# Side-chain edits at the interface between a minibinder and NADH:FAD oxidoreductase

The target was NADH:FAD oxidoreductase from *Burkholderia cepacia*: MHAGEAVQQLKKAFETVASFDFRDALSKASTPVTVVATNGPFGLAGLTCSAVCSVCDRPPTVLLCINRKSYAAGIIKSNGVLSVNWLAAGQAVISQTFAGVGSVPMEERFADKGWQTIATGAPYRMDAAVSFDCTIANIVDVGSHSVIFAEVVARNHAEECTPLIYHRRQYATTRSLAE

The starting binder had 94 residues: MKDLLKEIFKNLKDQEEFLKKLAKLSDDEMEKEIEKLFKKYGSKFEYGDIDFFDIQDPVDSFLFNLFMTAGEVITFDQKERIRRILHEVWERNQ

Computed backbone of the complex, before any changes:
Amino acid sequence: MHAGEAVQQLKKAFETVASFDFRDALSKASTPVTVVATNGPFGLAGLTCSAVCSVCDRPPTVLLCINRKSYAAGIIKSNGVLSVNWLAAGQAVISQTFAGVGSVPMEERFADKGWQTIATGAPYRMDAAVSFDCTIANIVDVGSHSVIFAEVVARNHAEECTPLIYHRRQYATTRSLAE
Amino acid sequence: MKDLLKEIFKNLKDQEEFLKKLAKLSDDEMEKEIEKLFKKYGSKFEYGDIDFFDIQDPVDSFLFNLFMTAGEVITFDQKERIRRILHEVWERNQ
Repeated sequence: MHAGEAVQQLKKAFETVASFDFRDALSKASTPVTVVATNGPFGLAGLTCSAVCSVCDRPPTVLLCINRKSYAAGIIKSNGVLSVNWLAAGQAVISQTFAGVGSVPMEERFADKGWQTIATGAPYRMDAAVSFDCTIANIVDVGSHSVIFAEVVARNHAEECTPLIYHRRQYATTRSLAE
Repeated sequence: MKDLLKEIFKNLKDQEEFLKKLAKLSDDEMEKEIEKLFKKYGSKFEYGDIDFFDIQDPVDSFLFNLFMTAGEVITFDQKERIRRILHEVWERNQ
């Protein structure tokens, strides 16, 4: 039996959960908060994003998931470059700004000098916990979202800082369980 | 400007008063207020600049922005009640 046939038989036997229940359950999981940003021939854009993870290290690859209808999605895909910026605990205001709180125009969101460039021209946040400067390697559409696979060509990180986390619809951070 | 909150509300105080009003209403009364909101502004609800795994539709984006700007005037439980009812009315009107 082919793996594709087995998956199709399981899909016929089981219904997926309702969207509201899915999102409610996800709100109880914690996630690092990122800003994904781009600049290039198609313009400057960024958005606050939680759906980011590592894929593999040869080549050094992350993925991110972005709603295809968001303002930034088309610009990111067309530019072909992006930064991923894992925010530090003190940067909830950056997260809120890039989420649209306060209706700050996109250019103004990048105006302070904490936004710089390394290799691709995508702006990165100098004092973020971790920043990756990336080129897009592949894009796969799933439902409302695109899964964007990005190869890391440059990086920056803070020496020591706690991460900005989103958990139970609130900003939070971490505490070591050691000792 | 693309800010739905500024189109609906005059200022922060107006946003706060709206949230306090909703929190005091019965479920049926809150549904009626939300129906009026969607009737007047429903076509203007758009996907926002936030893409969290639990914030994925225009209503979620609207509430995120409203609660972040004006939400401190109500409790966490009141926010969750408003979110549930607003989402139910939204889905009913899709």

The site combined strands, loops and flanking helices. A binder loop lay along target Thr48 to Ser50, where binder Asp51 formed backbone hydrogen bonds and binder Phe52 reached target Val33 and Tyr166. The binder's fourth helix covered target Val101, and its fifth faced target Phe20, Arg23 and Arg169. All structures and binding effects described here were computed predictions, not measurements. Each design was built on, and compared with, the best so far, termed the incumbent.

## 1. Asp54Ser + Phe76Tyr + His87Asn

The Asp54Ser + Phe76Tyr + His87Asn design was predicted to bind more strongly than the starting binder. In the loop, Asp54 had contacted target Arg23 and Ser27 and formed a salt bridge with target Arg169; serine instead made a backbone hydrogen bond to target His145. On the fifth helix, Phe76 had only grazed the target, whereas tyrosine, with its added hydroxyl, hydrogen-bonded to the backbone of target Arg168 and rested against target Gln170. Binder Asn87 preserved the histidine's contacts with target Phe20 and Arg23. No single edit could be credited, and all three were carried forward.

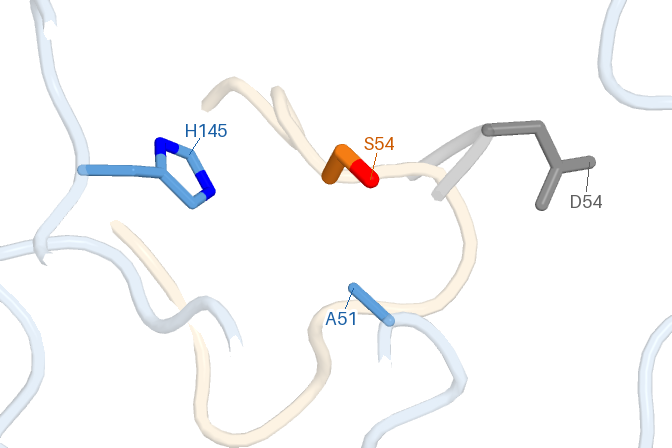
Asp54Ser near target Ala51 and His145, with the old binder overlaid on the new pose (old side chain gray, new orange, target residues blue). Each close-up shows one of several predicted models, with close polar atoms joined by dashes; the discussion ignores those that don't recur across predictions.

## 2. Glu80Tyr

In a word, the predicted effect of Glu80Tyr was neutral. This fifth-helix glutamate had paired with target Arg169 but also lay near the like charge of target Asp24. Tyrosine gave up the salt bridge and packed against that aspartate, so the lost attraction may have offset the relieved repulsion. The incumbent was retained.

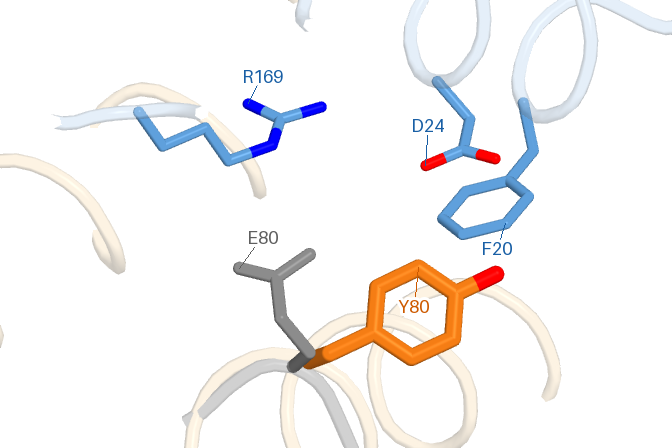
Glu80Tyr with target Phe20, Asp24 and Arg169.

## 3. Phe53Pro

The modelled affinity conferred by Phe53Pro exceeded that of the incumbent. Within the binder loop, phenylalanine had touched target Leu26, Ser27 and Tyr166, while proline sat against target Leu26 and Ser50. Nearby, binder Gln56 gained packing with target His145, and binder Asp57 with target Arg23. Because proline restricts the backbone, it may have steadied a loop shape suited to the site. The edit was kept.

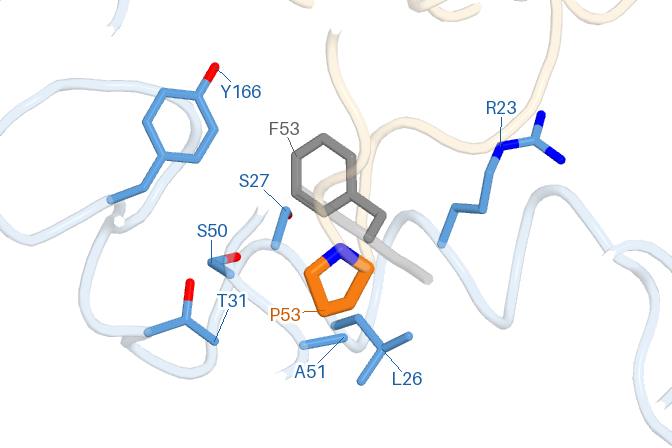
Phe53Pro among target residues including Leu26, Ser27, Ser50 and Tyr166.

## 4. Asp57Ser

When Asp57Ser was introduced, the computed complex was about as tight as the incumbent's. The loop aspartate had formed a salt bridge with target Arg23, which serine scarcely reached. That arginine acquired a salt bridge with binder Glu91 and contact with binder Gln56, which possibly compensated. The edit was not adopted.

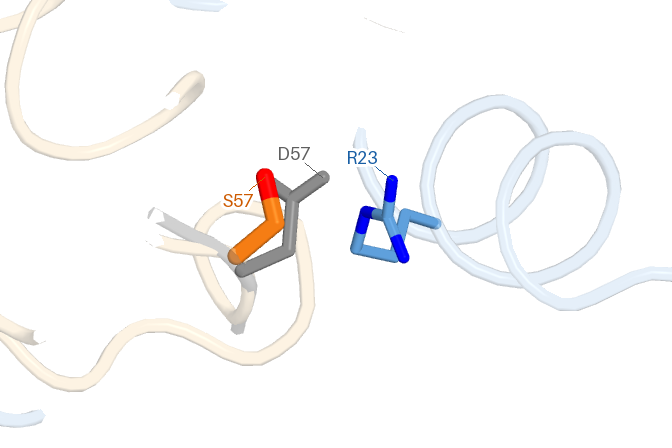
Asp57Ser beside target Arg23.

## 5. Ile55Val

With the binder carrying Ile55Val, its predicted affinity held steady. The loop isoleucine had packed against target Tyr166, whereas valine, one carbon smaller, only brushed that ring and target Arg169. A modest loss of hydrophobic contact thus appeared tolerable, and the incumbent stood.

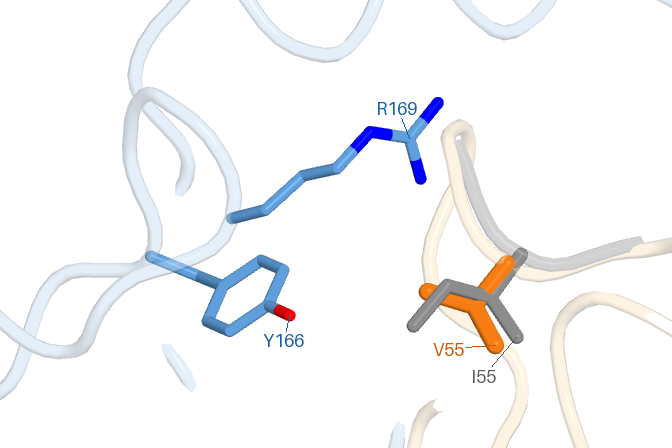
Ile55Val with target Tyr166 and Arg169.

## 6. Ile55Ala

As far as modelled binding went, Ile55Ala was detrimental. Alanine lost the contact with target Tyr166 and merely grazed target Arg23. A backbone hydrogen bond that binder Ser54 made to target Arg169 in the incumbent also disappeared. Since valine had been tolerated, a branched hydrophobic side chain may have been needed to support this part of the loop. Isoleucine was retained.

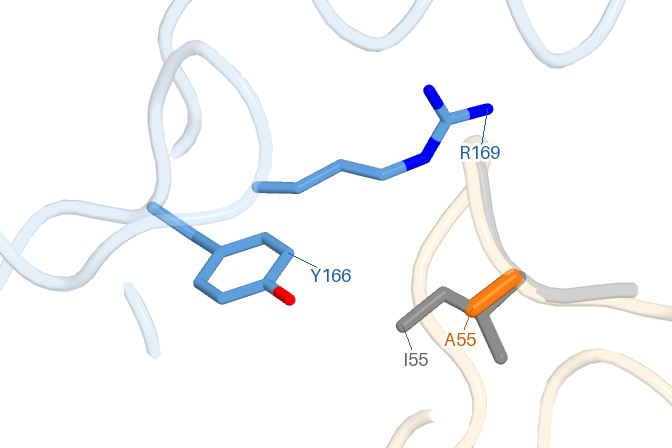
Ile55Ala with target Tyr166 and Arg169.

## 7. Pro53Ala

The Pro53Ala design was expected to bind less strongly than the incumbent. Alanine still touched target Leu26 and exchanged packing against target Ser50 for a backbone hydrogen bond. Elsewhere, binder Tyr47 lost contact with target Asn67 and Lys69, and binder Ser54 lost its bond to target Arg169. Proline had now outperformed both a larger and a smaller residue, suggesting that its backbone constraint mattered more than size. It stayed in place.

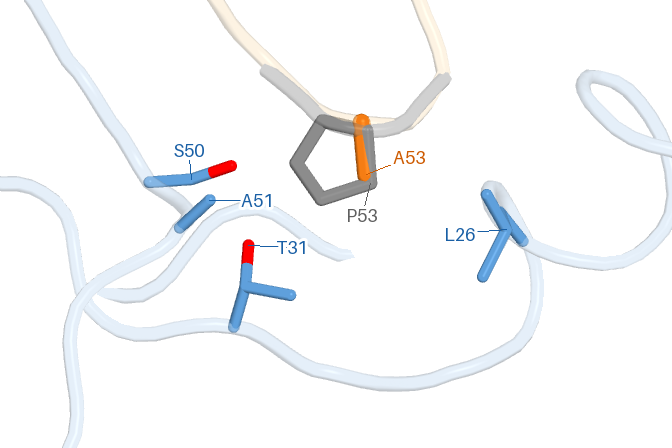
Pro53Ala near target Leu26, Thr31, Ser50 and Ala51.

## 8. Asn65Gln + Glu72Lys + Tyr76His

The prediction for Asn65Gln + Glu72Lys + Tyr76His could be summed up as neutral. On the fourth helix, the longer Gln65 kept the asparagine's hydrogen bond to the backbone of target Val101 and added one to that of target Ala99. Binder position 72 made no stable contact with either charge. Binder His76 traded the tyrosine's bond to the backbone of target Arg168 for one to target Gln170. These effects may have been small or may have cancelled, and no edit was kept.

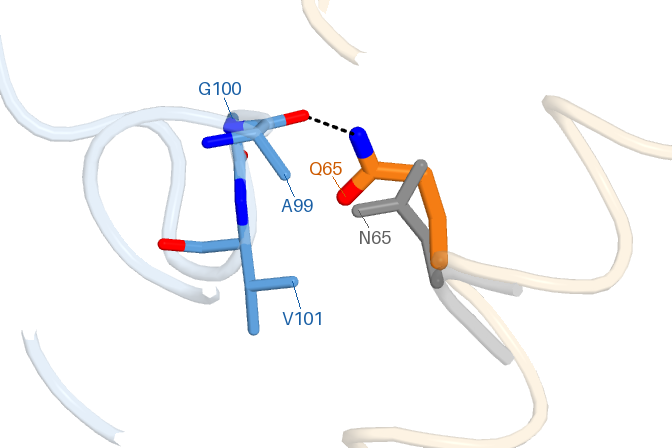
Asn65Gln alongside target Ala99, Gly100 and Val101.

## 9. Tyr47Asn + Asp49Ser + Glu80Gly

The computed affinity conferred by Tyr47Asn + Asp49Ser + Glu80Gly trailed that of the incumbent. In the loop, Asn47 retained little of the tyrosine's packing against target Asn67 and Lys69. Binder Ser49 bonded to the backbone of target Ala99, but lacked the aspartate's salt bridge to target Arg109 and backbone pairing with target Thr48. Binder Gly80 removed a like charge near target Asp24, although glycine tends to destabilize helices. Any of the three could have been responsible, and all were discarded.

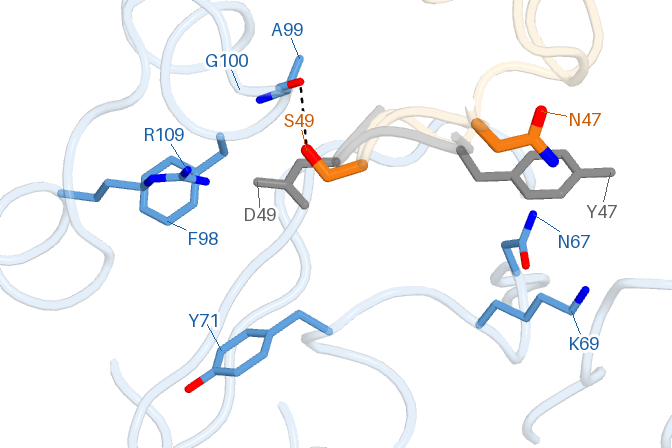
Tyr47Asn + Asp49Ser among target residues including Asn67, Lys69, Ala99 and Arg109.

## 10. Ile50Phe

When Ile50Phe was introduced, the modelled complex was slightly tighter. The loop isoleucine had touched only target Ala99, while the broader aromatic ring also reached target Thr48. Neighboring contacts shifted: binder Asp49 exchanged its pairing with target Thr48 for a bond to the backbone of target Tyr71, and binder Tyr47 left target Asn67 and Lys69. These trades may explain why the gain was small. This design became the incumbent.

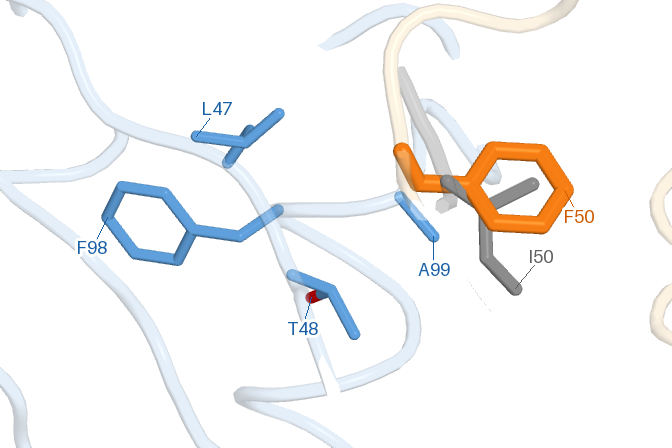
Ile50Phe with target Leu47, Thr48, Phe98 and Ala99.

## 11. Asn11Asp + Phe50Ile + Asp57Thr

With Asn11Asp + Phe50Ile + Asp57Thr in the binder, its expected affinity remained about level. Loop position 11 had no lasting target contact before or after. Binder Ile50 gave up the packing against target Thr48, while binder Tyr47 regained its earlier contacts. Binder Thr57 still touched target Arg23, but without a salt bridge. The result was consistent with only a mild preference for Phe50, although that edit was not isolated here. The incumbent was unchanged.

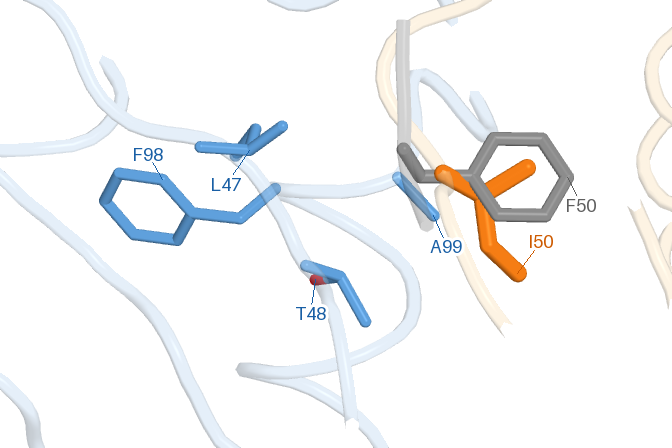
Phe50Ile with target Leu47, Thr48, Phe98 and Ala99.

## 12. Asp49Val + Met68Phe + Arg83Glu

For predicted binding, Asp49Val + Met68Phe + Arg83Glu was severely detrimental. In the incumbent, loop residue Asp49 had engaged target Ser70 and Tyr71, fourth-helix Met68 had nestled against target Gln96, Val101 and Tyr171, and fifth-helix Arg83 had lain against target Phe20 and Arg169. The edited binder could not be placed reliably, so no new contacts could explain the loss. A missing polar bond, a rigid ring in place of flexible methionine and a reversed charge were all possible causes. None of the edits was carried forward.

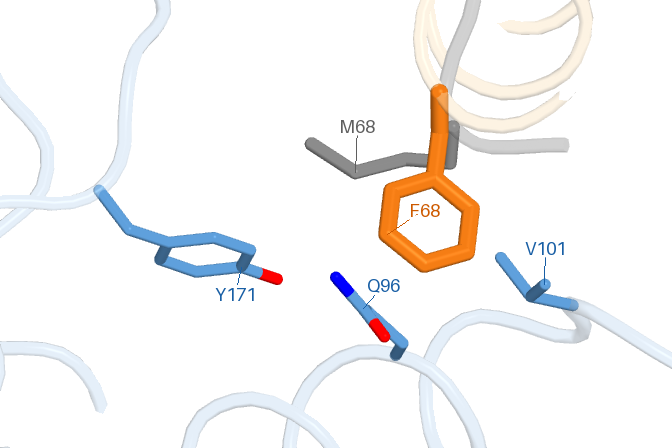
Met68Phe with target Gln96, Val101 and Tyr171.

## 13. Asp49Glu

The Asp49Glu design was predicted to bind less strongly than the incumbent. Glutamate kept the loop aspartate's contact with target Ser70 and its bond to the backbone of target Tyr71, and added packing against that tyrosine. These local contacts did not explain the decline; the only loss was elsewhere, in the bond from binder Tyr76 to the backbone of target Arg168. Conserving the charge was apparently insufficient, and aspartate was retained.

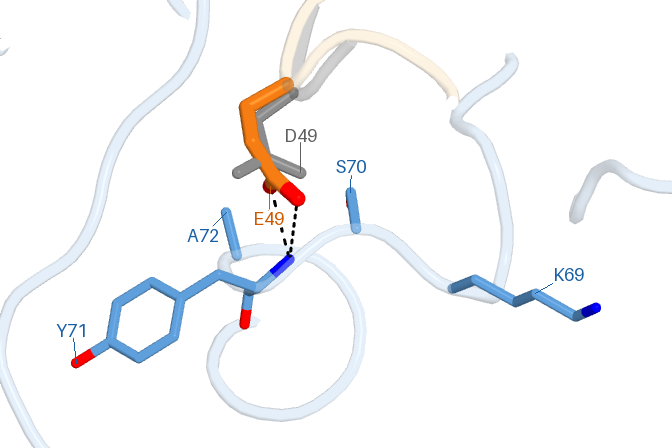
Asp49Glu beside target Lys69, Ser70, Tyr71 and Ala72.

## 14. Arg83Leu

In a word, the computed effect of Arg83Leu was neutral. Leucine preserved the fifth-helix arginine's packing against target Phe20 and Arg169 while removing a positive charge near the latter. However, target Arg169 lost its hydrogen bond with binder Ser54 and its salt bridge with binder Asp60, perhaps cancelling any benefit. The edit was not adopted.

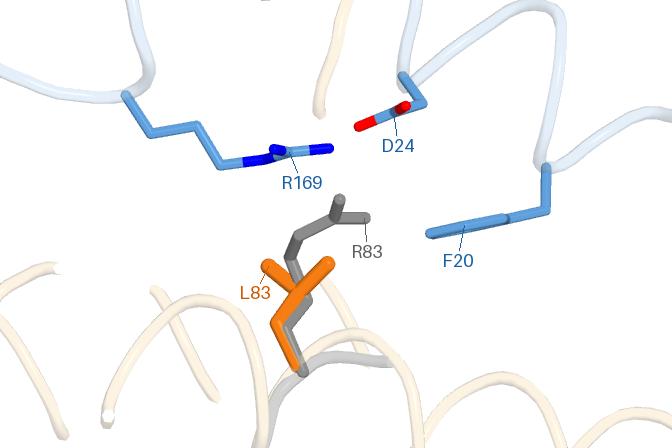
Arg83Leu with target Phe20, Asp24 and Arg169.

## The resulting binder

The best design carried Ile50Phe + Phe53Pro + Asp54Ser + Phe76Tyr + His87Asn. It was predicted to bind far better than the starting binder, through a confidently modelled interface.

Its sequence was: MKDLLKEIFKNLKDQEEFLKKLAKLSDDEMEKEIEKLFKKYGSKFEYGDFDFPSIQDPVDSFLFNLFMTAGEVITYDQKERIRRILNEVWERNQ

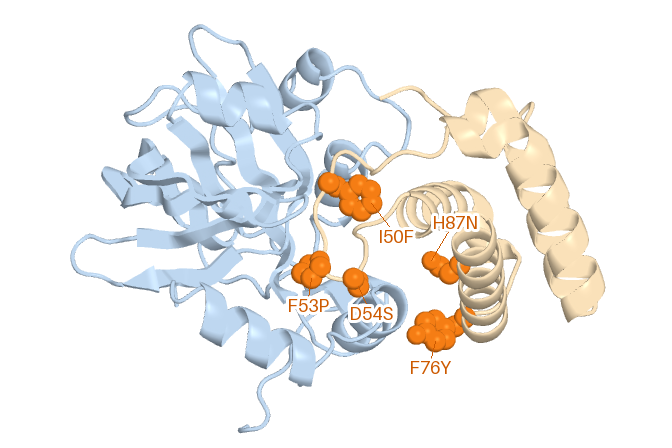
The final complex, with the target pale blue, the binder pale orange and side chains that differ from the start as orange spheres.

## What the predictions favored

The modelled interface centered on the binder loop. Its Asp51 paired with the backbone of target Thr48 and Ser50 and hydrogen-bonded to target Asn67 and His145. Binder Phe52, together with Phe64 and Met68 of the fourth helix, covered a largely hydrophobic surface that included target Val33, Val101, Tyr166 and Tyr171, while binder Asp60 met target Arg23 and Arg169. None of these binder residues was edited alone, so their importance was inferred from contacts.

Around this core, the predictions favored a binder with proline at 53, a branched hydrophobic residue at 55, aspartate at 49 and, slightly, phenylalanine at 50. Ser54, Tyr76 and Asn87, all hydrogen-bonded to the target, were favored as a group. Binder positions 57, 80 and 83 each tolerated an uncharged replacement.

The predictions disfavored alanine at binder position 53 or 55, glutamate at 49, the combination Tyr47Asn + Asp49Ser + Glu80Gly and, above all, Asp49Val + Met68Phe + Arg83Glu. Overall, this target appeared to favor a constrained loop with backbone pairing and hydrophobic support, while being more forgiving about several of the surrounding charges.